User: The target is a DUF4936 domain-containing protein from Orrella marina: MGTGRTCKGACRVFLFVYYKFIAQAYPSIATQLAELETTVHERFPEVSIRLLRRPEADSSGQQTWMEMYEIQGRDLPGLQSLLSELVDRLGLPPKRAIEVFIAPGE

The starting binder is a nanobody: QVQLVESGGGLVRPGGSLRLSCAASGSDFIFALMGWYRQAPGKQRELVARIYLSGTTKYADSVKGRFTISRDNAKNAVYLQMNSLKPEDTAVYYCNALLRVGPSKLYWGQGTQVTVSS

Here is the predicted structure of the unmutated complex.
């Protein structure tokens, strides 16, 4: 039974990146993320990017934001490398959770 | 179905001025970022200026002090005032805009030619 297919380089991959921060430490984060988004769209024109956040800060005052990327599997390593560079260059929150998903079957 | 349309390009003598305009249609939403890029023959497209929704701006070093980017959110438009133009500013100028409704999308205009020559 040939149902054990894997997503090859042309298959869509979902990259989830989320992090916590105190708003006062990152007052320009929305502007910095717009620059990041523009740079990512320029390098990977087919990427889909969605930004989300929790509605409220937690009890310690931390915001939680999530960046959701959809990209072709062949581009994932380049995307992760670019994101690491941009986080550093733009001064975005450095401690991040990163998770990779694909559709459960093909 | 967002379309960006540039205008205001043309031929100008060194030291002259031009004002580029770029208007968006097909969207009621305000863009998170609008910008201008340029591409000279045989060269890669390069950033000229960006303006964020916050009003923050960014310029290429080669145009600082000579070019000013501005935006009109009510018109979904971005402008580039180009003063003290030099022959090396000759290029096709493209506007772009980042929209964050659903997944974010970066849109590009068709380009407008700017030629600086005696």
């Amino acid at each position: 039974m040939g149902t054990g297919r894997t997503c090859k380089g042309a298959c869509r991959v979902f990259l989830f990146v989320y992090y916590k921060f105190i708003a006062q430490a990152y007052p320009s984060i929305a502007t910095q993320l717009a620059e990041l988004e523009t740079t990512v769209h320029e390098r990977f024109p087919e990427v889909s990017i969605r930004l989300l956040r929790r509605p409220e800060a937690d009890s310690s005052g931390q915001q939680t934001w999530m960046e959701m990327y959809e990209i072709q599997g062949r581009d994932l390593p380049g995307l992760q490398s670019l994101l690491s560079e941009l986080v550093d260059r733009l001064g975005l929150p450095p401690k991040r959770a990163i998770e990779v998903f694909i559709a459960p079957g093909e | 179905q967002v379309q960006l349309v540039e205008s205001g390009g043309g031929l100008v003598r060194p030291g002259g001025s031009l004002r580029l305009s770029c208007a968006a249609s097909g969207s009621d939403f305000i863009f998170a970022l609008m910008g201008w890029y340029r591409q000279a023959p045989g060269k890669q497209r390069e950033l000229v200026a960006r303006i964020y929704l916050s009003g923050t701006t960014k310029y290429a070093d080669s145009v600082k002090g000579r070019f000013t980017i501005s935006r009109d959110n009510a018109k979904n438009a971005v402008y580039l005032q180009m003063n003290s133009l030099k022959p090396e500013d000759t290029a096709v100028y493209y506007c772009n805009a980042l929209l964050r409704v659903g997944p974010s999308k970066l849109y590009w205009g068709q380009g407008t030619q700017v030629t600086v020559s005696s």

Where is the site?

Expert: It covers a helical stretch of the target from Ala30 to Glu42, including the acidic Glu35, Glu37 and Glu42, and a strand from Ser48 to Leu51. All structures here are modeled, and the effects on binding are estimates that no experiment has tested. Each variant is compared with the reference, the best design so far.

User: What does P103Q/S104G do? In CDR3, Pro103 rests against target Arg50, while Ser104 hydrogen-bonds to target Glu37, His41 and the Ile49 backbone.

Expert: It is predicted to bind much more weakly. No reliable bound arrangement emerges. Losing both proline's rigidity and serine's hydroxyl may loosen the loop where it meets the strand.

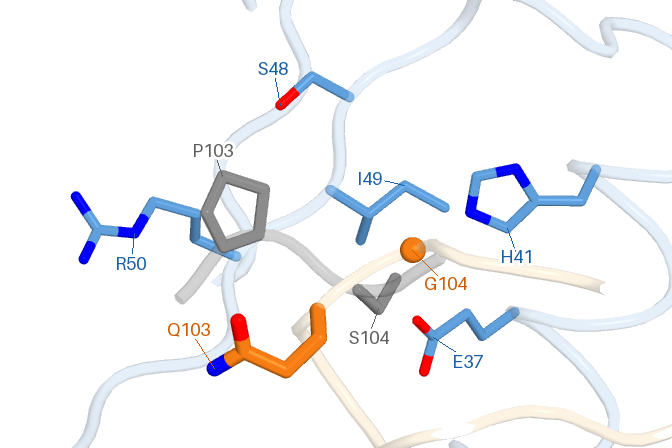
P103Q and S104G near target Glu37, His41, Ile49 and Arg50, with old side chains gray, new ones orange and target residues blue. Here and below, any dashes link polar atoms that lie close in one sampled model; the text follows the consensus of the predictions, so the two can differ.

User: And S54A/L98I? Ser54 in CDR2 grazes target Thr31, and Leu98 in CDR3 lies against target Ala34 and Glu37.

Expert: This variant ranks worse, and its placement is uncertain. Isoleucine branches closer to the backbone and may fit the helix less well, though the lost serine hydroxyl could also matter.

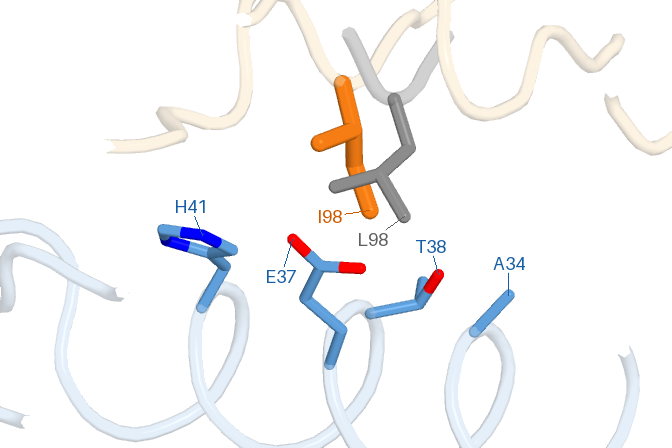
L98I beside target Ala34, Glu37, Thr38 and His41.

User: What about L33S/P103L/L106T? Binder Leu33 contacts target Ala34, Pro103 meets target Arg50, and Leu106 covers target Thr38 and His41.

Expert: It is expected to be a much weaker binder. There is no dependable complex to inspect, but exchanging two leucines for small polar residues plausibly removes useful nonpolar surface.

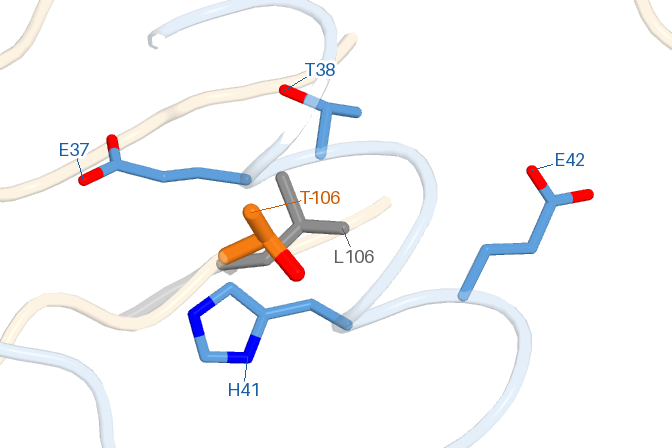
L106T with target Glu37, Thr38, His41 and Glu42.

User: How does L33A/Y52F fare? Binder Leu33 in CDR1 touches target Ala34. Tyr52 in CDR2 lies across target Thr31, Ala34 and Glu35, hydrogen-bonding to the last.

Expert: It is predicted to bind more tightly and becomes the reference. Phe52 keeps the ring contacts without the hydrogen bond, and Ala33 only brushes the helix. Binder Leu98 now reaches target Thr38, while binder Arg50 trades its salt bridge with target Glu35 for a hydrogen bond to that threonine. The smaller alanine may let its neighbors settle, but neither replacement is tested alone.

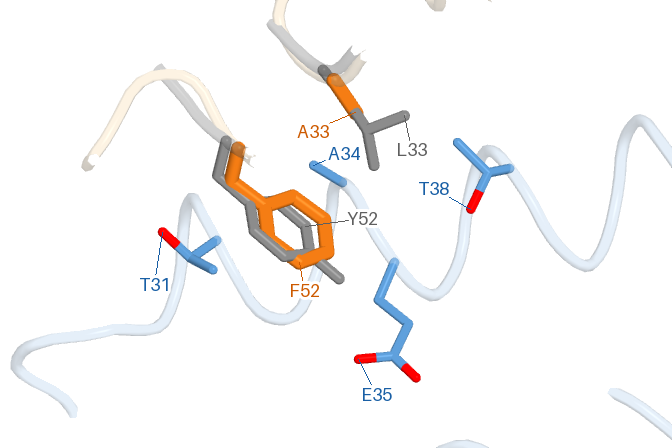
L33A and Y52F facing target Thr31, Ala34, Glu35 and Thr38.

User: What happens with A32N/L98A? Binder Ala32 skims target Ala34, and Leu98 contacts target Ala34, Glu37 and Thr38.

Expert: The pair is predicted to be very harmful, leaving no convincing docked position. Alanine is probably too short to fill leucine's place against the helix, although Asn32 may contribute.

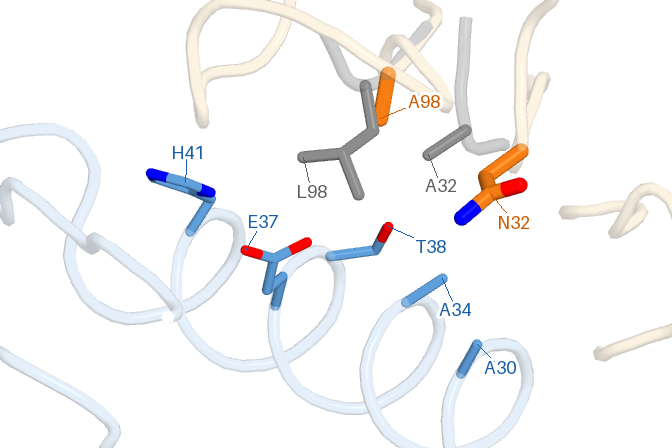
A32N and L98A near target Ala34, Glu37 and Thr38.

User: And R100K/S104Y/L106T? Binder Arg100 touches target Ala34, hydrogen-bonds to the target's Ala30 backbone and pairs with its Glu37. Ser104 bonds to target Glu37, His41 and Ile49, and Leu106 meets target Thr38 and His41.

Expert: It ranks far worse and cannot be placed reliably. Lysine lacks arginine's spread of hydrogen-bond donors, tyrosine is much bulkier than serine, and threonine covers less than leucine. Any of these could unsettle CDR3.

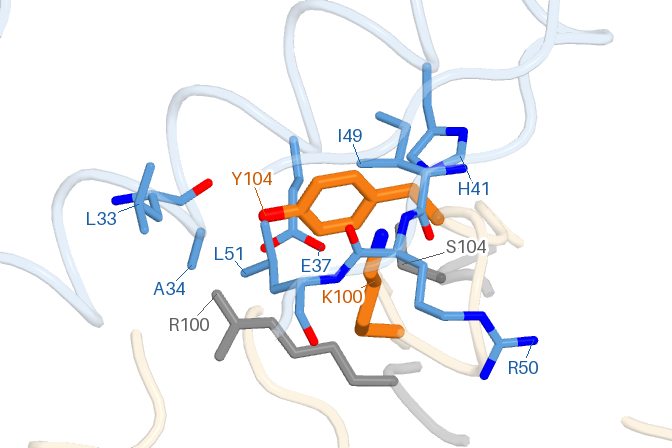
R100K and S104Y laid onto the reference's pose, near target Glu37, His41 and Ile49.

User: What of I30P/A32P/S54D? Binder Ile30 has no lasting target contact, Ala32 grazes target Ala34, and Ser54 now hydrogen-bonds to target Thr31.

Expert: Together they are predicted to be helpful, and all three are carried forward. Asp54 keeps the hydrogen bond, the prolines add no contacts, and binder Arg50 regains its salt bridge with target Glu35. The prolines may stiffen CDR1 in a suitable shape, but the contacts do not establish the cause.

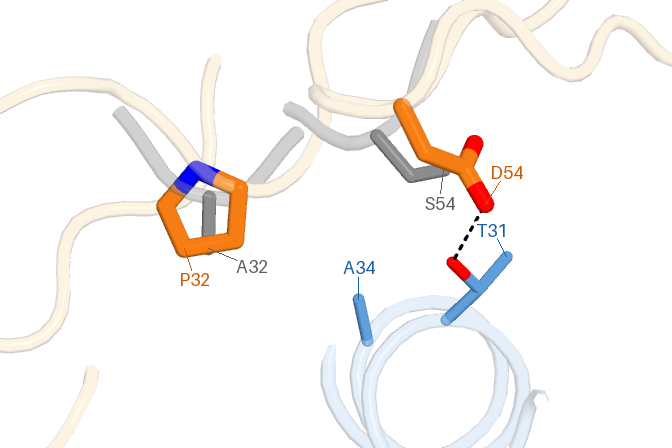
A32P and S54D with target Thr31 and Ala34.

User: How about D54E/L98Y? Binder Asp54 bonds to target Thr31, and Leu98 sits against target Ala34 and Glu37.

Expert: This variant is predicted to bind much more weakly. Glu54 retains its bond. Tyr98 leaves target Ala34, reaches target Thr38 and His41, and hydrogen-bonds to target Glu37, which loses its bond to binder Ser104. The large ring may disrupt the existing polar network despite making contacts of its own.

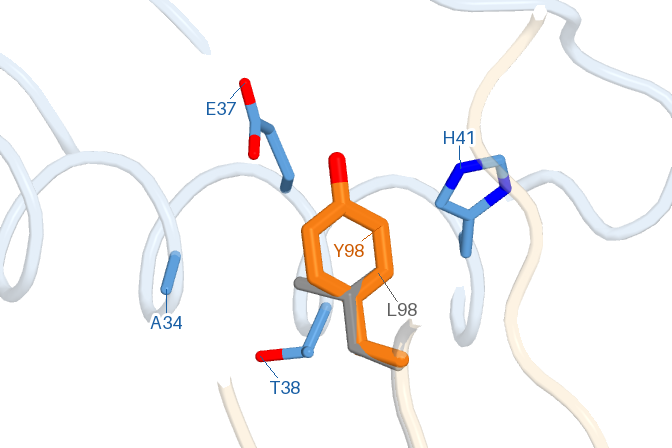
L98Y against target Ala34, Glu37, Thr38 and His41.

User: What does R50G/F52W/G102R do? Binder Arg50 pairs with target Glu35, Phe52 covers target Thr31, Ala34 and Glu35, and Gly102 just reaches the target's own Arg50.

Expert: It ranks far worse. Gly50 makes no stable contact, Trp52 misses target Ala34, and Arg102 remains peripheral. A poorly seated ring or a more flexible backbone at glycine could be responsible.

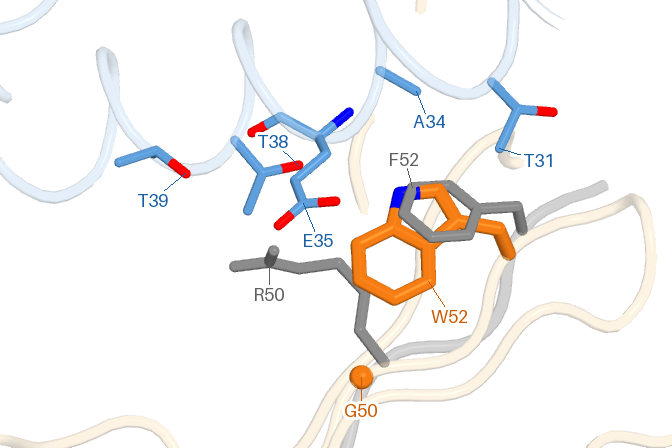
R50G and F52W near target Thr31, Ala34, Glu35 and Thr38.

User: And D54F/T56Y? Binder Asp54 hydrogen-bonds to target Thr31, which binder Thr56 touches lightly.

Expert: It is expected to be a far weaker binder. The nanobody shifts, and neither new ring keeps steady contact with the target. This edge of the site seems better suited to small polar groups than to two aromatics.

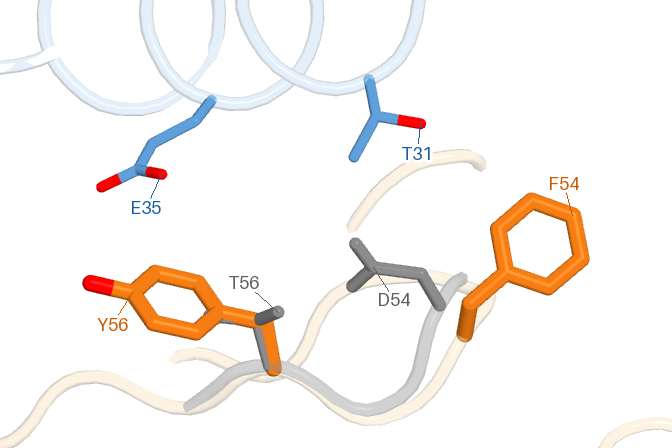
D54F and T56Y near target Thr31 and Glu35, with the old binder laid onto the new pose.

User: What about F52H/P103K/L106N? Binder Phe52 lies over target Thr31, Ala34 and Glu35, Pro103 meets target Arg50, and Leu106 spans target Thr38, His41 and Glu42.

Expert: It is predicted to bind more weakly. His52 adds a hydrogen bond to target Glu35, and Lys103 moves to target Ser48. Asn106 bonds to the target's Thr38 backbone but loses its Glu42. The new bonds probably fail to repay the lost nonpolar packing and the cost of taking polar groups out of water.

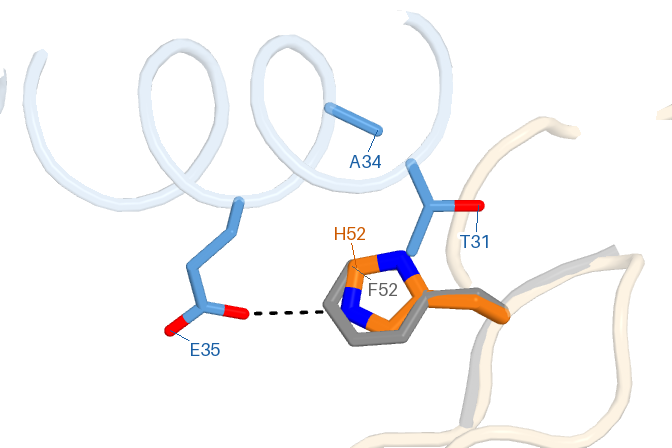
F52H beside target Thr31, Ala34 and Glu35.

User: How does F52Y/D54S compare? Binder Phe52 has those same helix contacts, and Asp54 bonds to target Thr31.

Expert: It ranks about the same, so the reference stays. Tyr52 hydrogen-bonds to target Glu35 and Ser54 to target Thr31, while binder Arg50 loses its salt bridge. Both replacements restore starting residues, which suggests that the earlier gains owe more to the CDR1 changes, unless opposing effects cancel here.

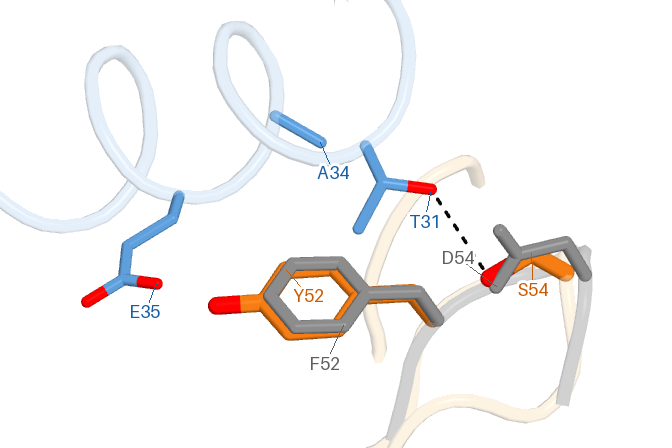
F52Y and D54S with target Thr31, Ala34 and Glu35.

User: And L98M/L106N? Binder Leu98 touches target Ala34 and Glu37, and Leu106 touches target Thr38, His41 and Glu42.

Expert: The pair is predicted to be harmful. Met98 keeps leucine's contacts and adds target Thr38, but Asn106 retains only target His41. Reduced coverage at position 106 is a likely cause, though the salt bridge from binder Arg50 also disappears.

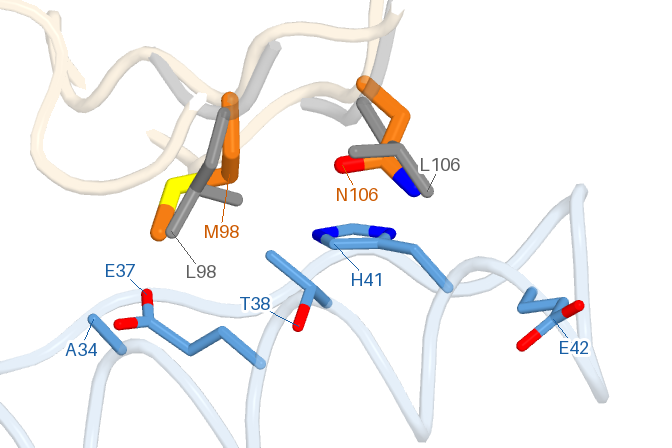
L98M and L106N along target Ala34, Glu37, Thr38, His41 and Glu42.

User: What happens with P32E/R50N? Binder Pro32 brushes target Ala34, and binder Arg50 forms the salt bridge with target Glu35.

Expert: This is expected to be a stronger binder and becomes the reference. Glu32 and Asn50 only skim target Ala34 and Thr38, respectively, while framework Arg45 gains packing against target Glu42. The bridge from position 50 appears dispensable, perhaps because binder Lys58 also pairs with target Glu35. The light new contacts do not explain the gain.

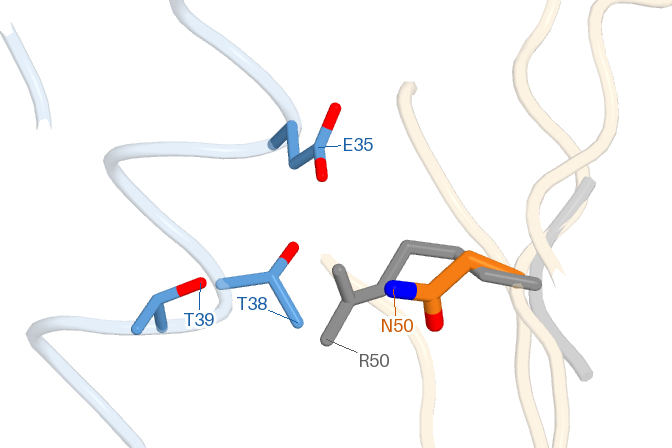
R50N near target Glu35, Thr38 and Thr39.

User: What about E32K/N50R? Binder Glu32 and Asn50 have just those glancing contacts with target Ala34 and Thr38.

Expert: It ranks far worse. Lys32 forms a salt bridge with target Glu37, but binder Arg100 loses its own bridge to that residue, and binder Arg45 loses its bridge to target Glu42. Since earlier references accommodate arginine at binder position 50, lysine competing with Arg100 is a plausible explanation.

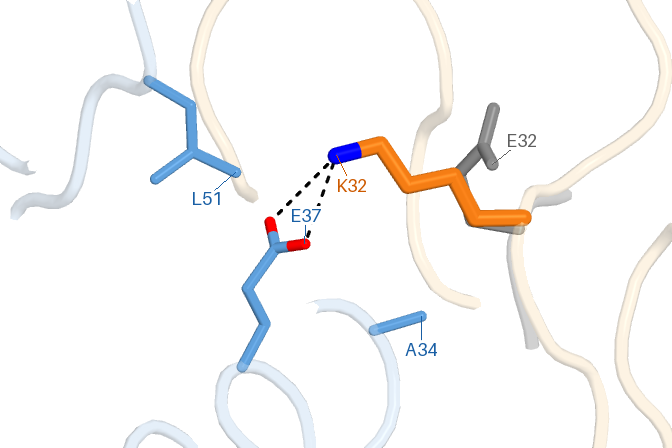
E32K with target Ala34, Glu37 and Leu51.

User: How does K58D/L98F/R100H fare? Binder Lys58 pairs with target Glu35, Leu98 contacts target Ala34 and Glu37, and Arg100 engages target Ala30, Glu37 and Leu51.

Expert: It is predicted to bind far more weakly, with no trustworthy complex. Removing two positive partners of the acidic helix while adding a negative charge probably hurts, and phenylalanine may also crowd position 98.

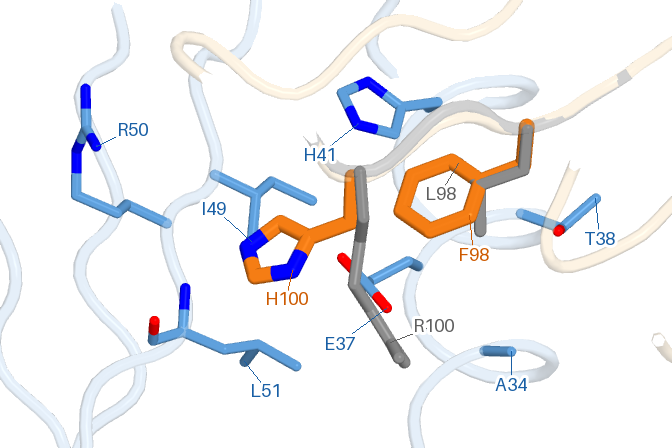
L98F and R100H laid onto the reference's pose, near target Ala34, Glu37, His41 and Leu51.

User: And K105D/L106F? Binder Lys105 grazes target His41, and Leu106 rests on target Thr38, His41 and Glu42.

Expert: These replacements are predicted to be very harmful, and the binding geometry is unresolved. The ring may be too bulky, or the aspartate may be repelled by the target's glutamates.

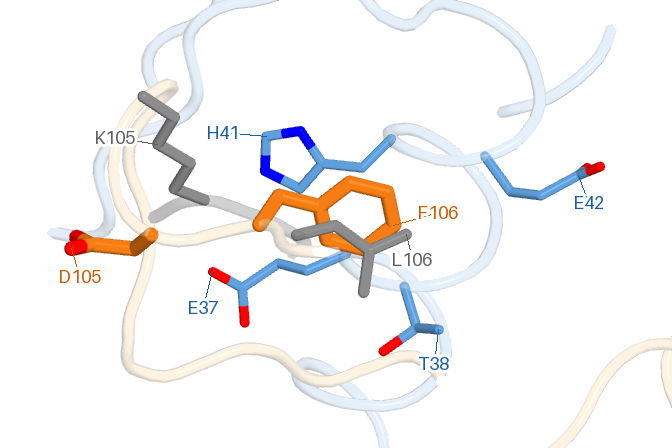
K105D and L106F laid onto the reference's pose, beside target Glu37, Thr38, His41 and Glu42.

User: Which design is best overall?

Expert: The one carrying I30P/A32E/L33A/R50N/Y52F/S54D, which ranks far better than the start and has a confidently predicted interface: QVQLVESGGGLVRPGGSLRLSCAASGSDFPFEAMGWYRQAPGKQRELVANIFLDGTTKYADSVKGRFTISRDNAKNAVYLQMNSLKPEDTAVYYCNALLRVGPSKLYWGQGTQVTVSS

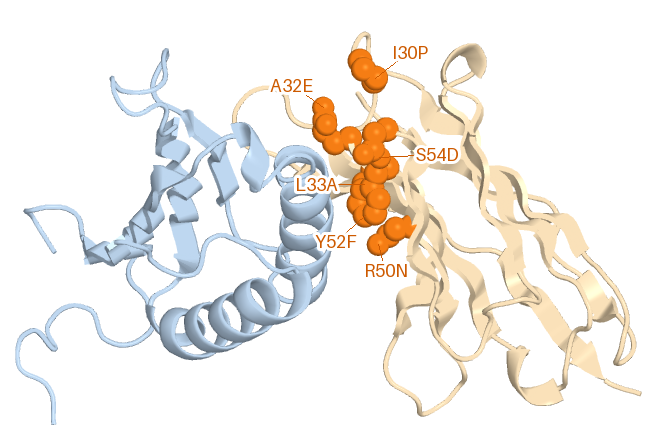
The whole final complex, with the target pale blue, the binder pale orange and side chains that differ from the start as orange spheres.

User: What does this target want from a binder?

Expert: The predictions favor nonpolar packing along the helix: phenylalanine or tyrosine at binder position 52 over target Thr31, Ala34 and Glu35, and leucines at 98 and 106 covering the stretch from target Ala34 to Glu42. Around these, binder Lys58, Arg100 and Arg45 pair with target Glu35, Glu37 and Glu42, respectively. Binder Pro103 and Ser104 meet the strand, and a small polar residue at 54 bonds to target Thr31. Pro30, Glu32, Ala33 and Asn50 are favored in the binder despite little direct contact.

Because the replacements come in groups, individual preferences remain inferences. The predictions argue against shrinking or enlarging binder Leu98, making 106 polar or aromatic, replacing Arg100 or Ser104, and putting rings at 54 and 56. They also disfavor adding a positive charge where it competes for a glutamate that already has a partner.